Scientist: A tyrosine stands out on a loop of this target, a Veg family protein from Eubacteriales, and a 71-residue minibinder is designed against it.

The target sequence is: MNEIKRIRRSVESILGKKVHLTTNVGRNTFVEAQGVITSAYPNLFTVTLEDGQNNDQVISYTYSDVLTSTVVVKII

The starting binder is: SSIIDEIKDLIIEIIILAILLAQIGEELIELLEDGKASKKIIKTVYKTYRKKVRRFRKVVRELKEAIAKLQ

Predicted structure:
């Protein structure tokens, strides 16, 4: 079973969509952010964050991060 | 038995992290060779790589500690 390929396809299908992200940054600490999925690469994707003043901050996640729920992505 | 299971799980996690680091490394090389990726994108991917390196090092330390408990 190749769940990573399914996750990659799902991310590709929502390129350009606004998303809400909940990221487990360790020690039961969760960081929430909103942004737009701007690129999908074979092993990772990027999100351009919307922080209310400047939306040029970019972060990336591996598809493994989605598989393990290290990041949870919700379309808004 | 319990410590053996812990050691097994740690080794499996290390293997998975090593594979992930190789994949991110290949991606970073491809972005650099492509020449189309912005410096911002390259730095972002590098940050992700470094987060995984930190996790890898942590799991290796945990394995060392678990091995020490065998005796």
């Amino acid at each position: 079973m190749n769940e990573i390929k399914r996750i990659r396809r799902s991310v590709e299908s929502i390129l350009g969509k606004k998303v809400h992200l909940t990221t487990n940054v360790g020690r039961n600490t969760f960081v929430e952010a909103q942004g737009v999925i701007t690129s999908a690469y074979p092993n990772l994707f990027t999100v351009t964050l919307e922080d209310g003043q400047n939306n040029d901050q970019v972060i990336s996640y591996t598809y493994s991060d989605v598989l393990t729920s290290t990041v949870v992505v919700k379309i808004i | 038995s319990s410590i053996i299971d812990e050691i097994k799980d740690l080794i499996i996690e290390i293997i998975i992290l090593a594979i992930l680091l190789a994949q991110i490394g290949e991606e970073l090389i491809e972005l650099l060779e492509d020449g189309k990726a912005s410096k911002k994108i390259i730095k972002t991917v590098y940050k992700t790589y470094r987060k995984k390196v930190r996790r890898f090092r942590k799991v290796v330390r945990e394995l060392k500690e678990a091995i020490a408990k065998l005796q």

How do they meet?

Colleague: All structures and binding changes here are computed, and none is confirmed by measurement. The binder's first helix covers the target's Y41, P42 and N43 loop and reaches its T62 and S64. The second lies along the target's V58 to S60 strand, and binder K52 forms a salt bridge with target D65.

Scientist: True or false: with Q23T, E27W, V45Y and T48K, the binder is no longer predicted to bind as well as the starting design.

Colleague: True, it is predicted to bind far less well. No reliable pose emerges. Binder E27 and T48 originally hydrogen-bond to target N43 and S60, and bulkier replacements may disrupt this, but no single mutation can be blamed.

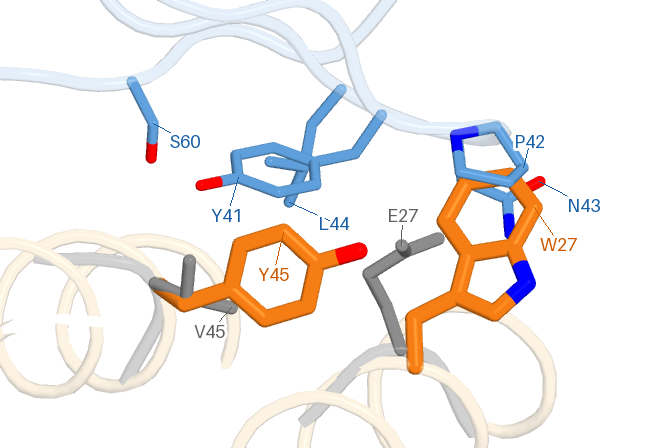
E27W and V45Y are laid onto the earlier pose near target Y41, N43, L44 and S60, with old side chains gray, new ones orange and target residues blue. Only one of the repeated predictions is pictured each time, with dashes for its possible hydrogen bonds; only those that persist from model to model count as bonds in the text.

Scientist: After L20I, does the modelled binder attach better?

Colleague: No, about as before. This first-helix position keeps target S64 but loses T62, and binder E27 slips off target P42, apparently at little cost. The starting design remains the current lead.

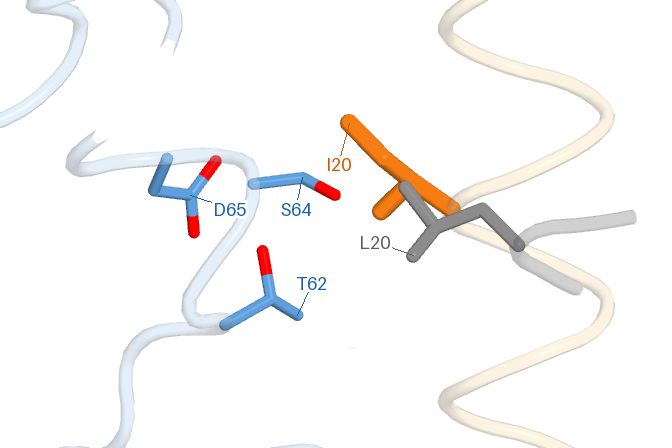
L20I is shown with target T62, S64 and D65.

Scientist: Does T48S weaken or strengthen the predicted grip?

Colleague: It weakens it greatly, leaving no dependable pose. Binder T48, on the second helix, hydrogen-bonds to the side chain and backbone of target S60. Serine keeps the hydroxyl, so threonine's methyl may help orient it or fill space.

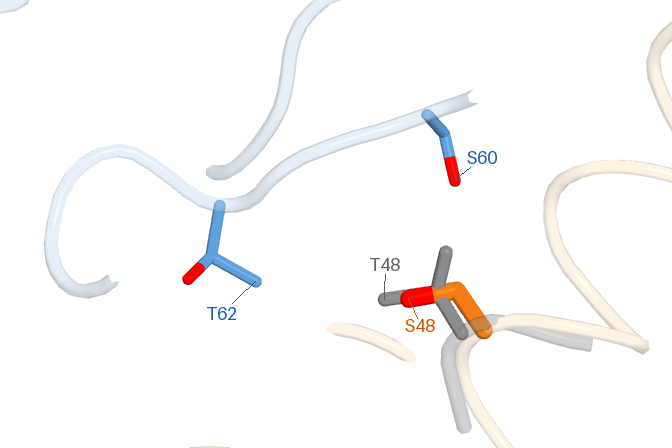
T48S is shown with target S60 and T62.

Scientist: True or false: the K40R variant would outperform the current lead.

Colleague: False, the two are predicted to tie. Arginine, also long and positive, keeps the hydrogen bond to target D56's backbone and the contact with target V58, losing only its neighbour Q57.

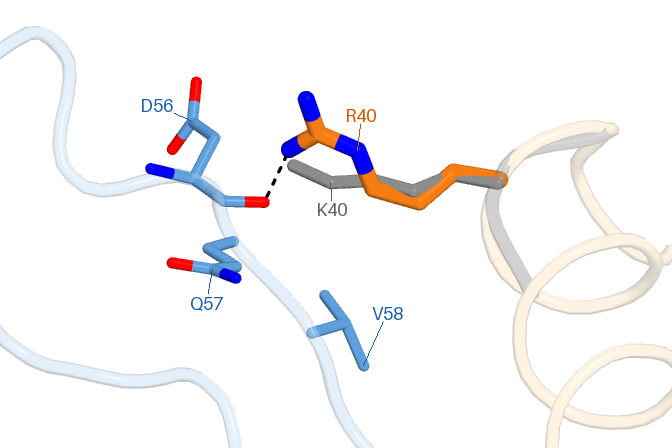
K40R is shown with target D56, Q57 and V58.

Scientist: True or false: the T44V variant binds less tightly in the model.

Colleague: False, predicted binding is roughly equal. Valine has threonine's shape and still rests against target V58, I59 and S60. The hydrogen bond to that strand's backbone disappears, which suggests it adds little.

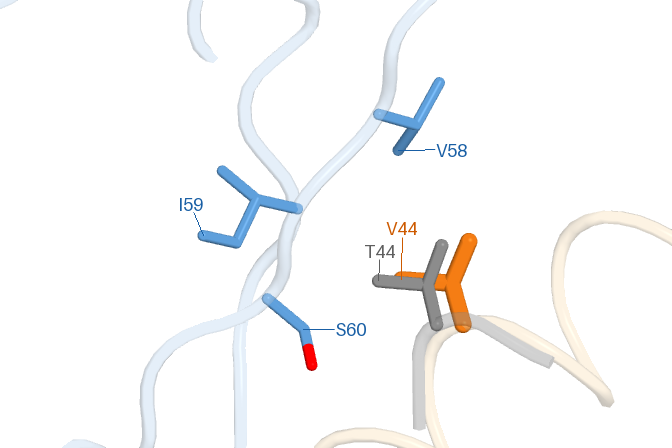
T44V is shown with target V58, I59 and S60.

Scientist: With Q23F, E27T, K40E and I41L, would binding suffer?

Colleague: Yes, predicted binding suffers, and the pose becomes uncertain. Binder Q23, E27 and I41 all meet the target's tyrosine loop, while K40E puts an acid near target D56. Any of these could contribute.

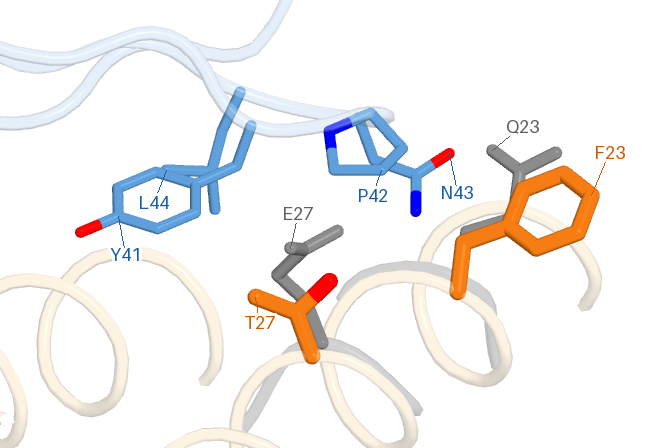
E27T and Q23F are shown with target Y41, P42, N43 and L44.

Scientist: True or false: with L20Q, E27V, I41V and T44F, predicted binding falls behind the current lead.

Colleague: True, far behind, with no trustworthy pose. Valine cannot make binder E27's hydrogen bonds to target N43, and phenylalanine may crowd the target strand, though neither effect is isolated.

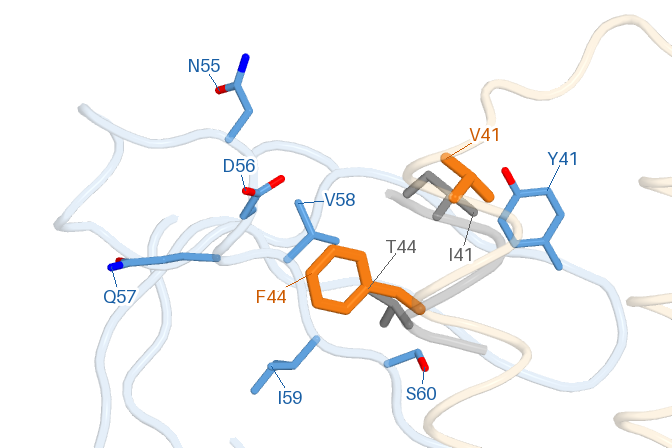
T44F and I41V are shown with target Y41 and the stretch from N55 to S60.

Scientist: Does L31V improve attachment?

Colleague: No, it is expected to attach less well, and its placement is unclear. Binder L31, on the first helix, leans on target Y41. Valine may be too short to reach the ring, and it suits helices less.

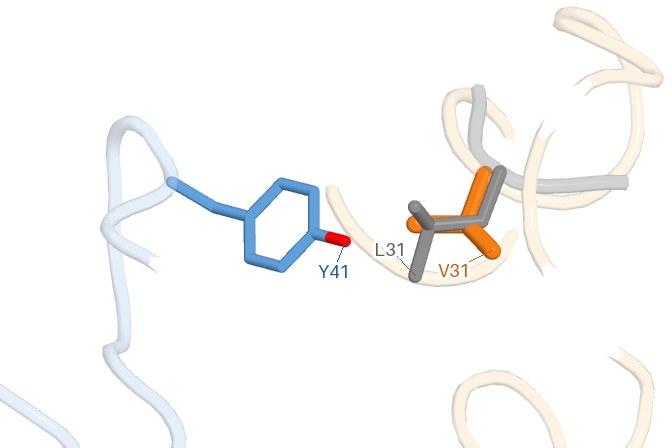
L31V is shown with target Y41.

Scientist: Does T44A loosen or tighten the modelled grip?

Colleague: It tightens it greatly in the prediction. Threonine's hydrogen bond to target V58 goes, but alanine still touches target V58 and I59, and its backbone now hydrogen-bonds to target S60. Binder T48 also gains contact with target L44. Since valine only tied, the likely benefit is smaller size, letting the helix settle against the strand. This variant becomes the current lead.

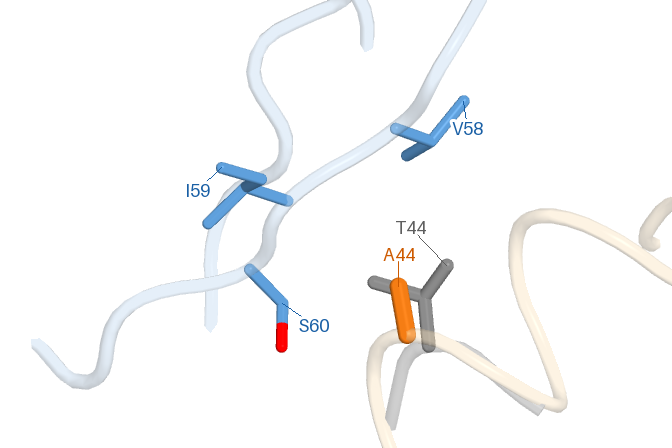
T44A is shown with target V58, I59 and S60.

Scientist: True or false: adding E27D, I29K, K58E and E62D would outperform the current lead.

Colleague: True, it is predicted to do better. The shorter D27 gives up target Y41, keeps the hydrogen bonds to target N43 and adds one to target L44's backbone. Binder Q23 gains a backbone hydrogen bond to target N43. The other mutated positions make no lasting target contact, so E27D is a plausible cause, though never tried alone. All four carry forward into the current lead.

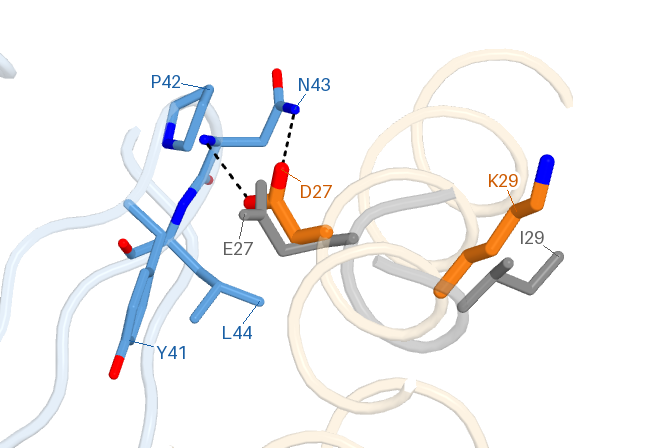
E27D and I29K are shown with target Y41, P42, N43 and L44.

Scientist: True or false: the L20Q variant binds less tightly.

Colleague: True, predicted binding is weaker. Binder L20 now only grazes target T62 and S64, whereas glutamine sits against S64. The contacts don't explain the loss.

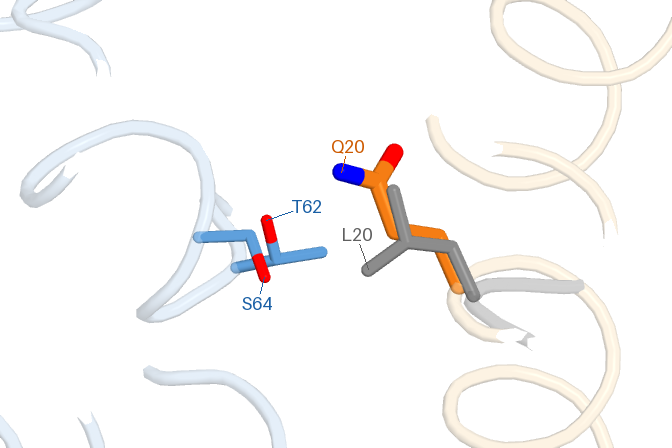
L20Q is shown with target T62 and S64.

Scientist: Would R55M hurt binding?

Colleague: No, it is predicted to hold steady. Neither side chain at this second-helix position stays in touch with the target. The current lead keeps its arginine.

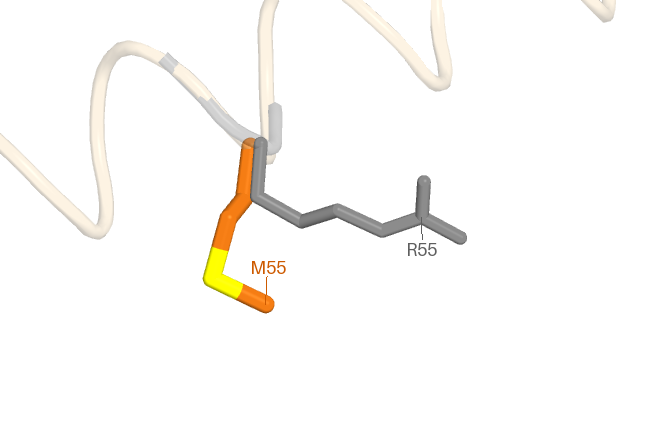
R55M is shown with no target residue close enough to draw.

Scientist: True or false: with L20R, I41V, K47Q and T48A, the modelled binder no longer matches the current lead.

Colleague: True, it is predicted to bind far less well. Binder R20 gains a hydrogen bond to target S64, but A48 cannot keep those to target S60. Binder V41 only brushes target Y41, and binder I24 loses its contact with target L44. Together the losses seem to outweigh the gain.

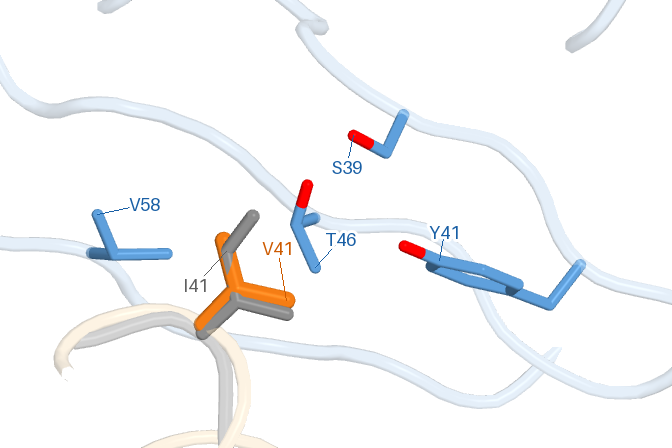
I41V is shown with target S39, Y41, T46 and V58.

Scientist: After L20M, E26M, D27E and K40M, does it attach better?

Colleague: No, predicted attachment is poorer. Binder M20 touches target S64 and M40 reaches target D56, but M26 loses a faint contact with target N43. Restoring glutamate at 27 regains target Y41, yet the hydrogen bonds to target L44 and from binder Q23's backbone vanish. That fits a preference for aspartate without isolating it.

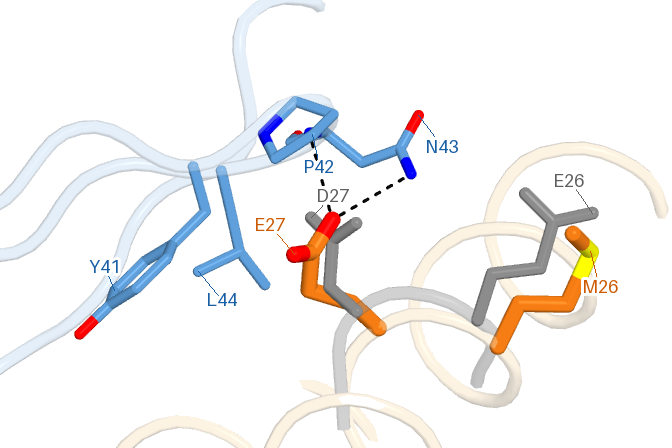
D27E and E26M are shown with target Y41, P42, N43 and L44.

Scientist: Do E26R, L31K, I41M and A44N weaken or strengthen the grip?

Colleague: They weaken the predicted grip sharply, and no convincing pose remains. Both binder residues resting on target Y41 change, and asparagine adds bulk against the target strand. Their shares cannot be separated.

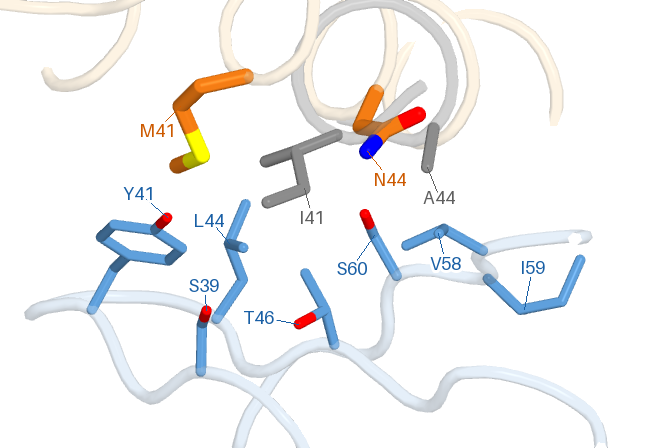
A44N and I41M are shown with target Y41, L44 and V58 to S60.

Scientist: True or false: the D27S variant would beat the current lead.

Colleague: False, it is predicted to underperform. Serine still hydrogen-bonds to target N43's side chain but loses the bonds to the backbone of target N43 and L44. Binder I24 also leaves target L44. A lone hydroxyl apparently cannot replace a carboxylate here.

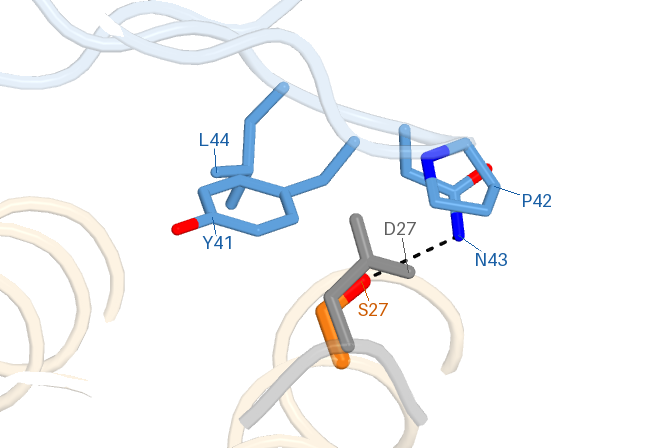
D27S is shown with target Y41, P42, N43 and L44.

Scientist: True or false: the variant with L20Y, K40L, I41R and K47E binds less tightly.

Colleague: True, far less tightly by prediction. Binder R41 hydrogen-bonds to target Y41 and reaches target S39 and T46, binder L40 keeps target V58, and binder Y20 meets target S64. But binder I24 loses target L44, so the added contacts may come with a poorer overall fit.

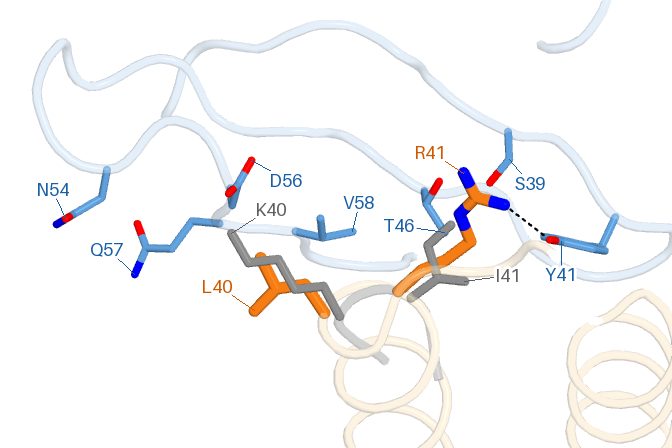
I41R and K40L are shown with target S39, Y41, T46, D56 and V58.

Scientist: With L20F, would binding suffer?

Colleague: Yes, predicted binding suffers badly. Where leucine skims target T62 and S64, the ring presses on S64, and binder I24 again loses target L44. The extra bulk may push the first helix out of place.

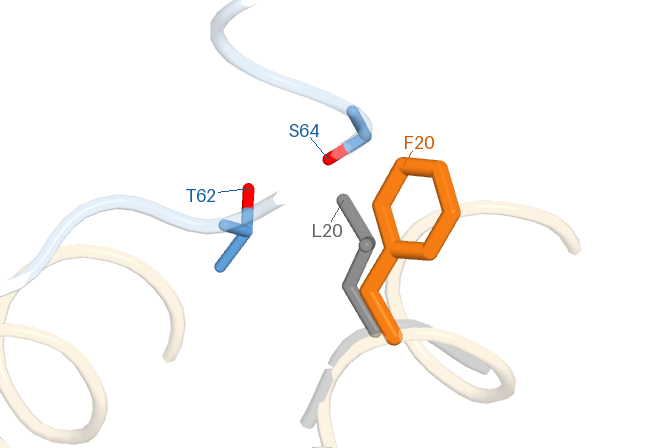
L20F is shown with target T62 and S64.

Scientist: Which design is best overall?

Colleague: The one with T44A, E27D, I29K, K58E and E62D. It has a confidently modelled interface and is predicted to bind far better than the start.

Its sequence is: SSIIDEIKDLIIEIIILAILLAQIGEDLKELLEDGKASKKIIKAVYKTYRKKVRRFREVVRDLKEAIAKLQ

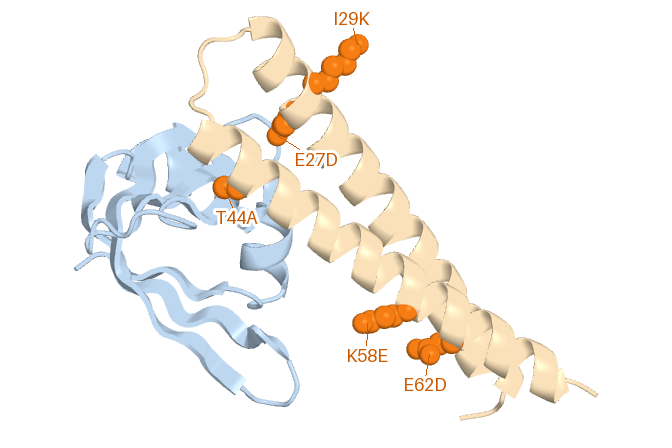
The final complex has the target pale blue, the binder pale orange and the side chains that differ from the start as orange spheres.

Scientist: So what does this target want from a binder?

Colleague: Along the target's V58 to S60 strand, the predictions favor a small alanine at binder position 44 and threonine at 48, hydrogen-bonding to S60. At the target's loop they favor aspartate at binder 27, bonding to N43 and L44, with binder Q23 alongside.

They also favor nonpolar cover: binder L31 and I41 on target Y41, and binder I24 and V45 on target L44. Binder K52 keeps its salt bridge to target D65, although it, like I24, is never varied. Lysine or arginine serves at binder 40, and leucine or isoleucine at 20, judging from the starting design.

The predictions argue against serine at binder 27 or 48, valine at 31, and glutamine or phenylalanine at 20. A new contact seems to be worth little if it disturbs how the helices sit against the loop and strand.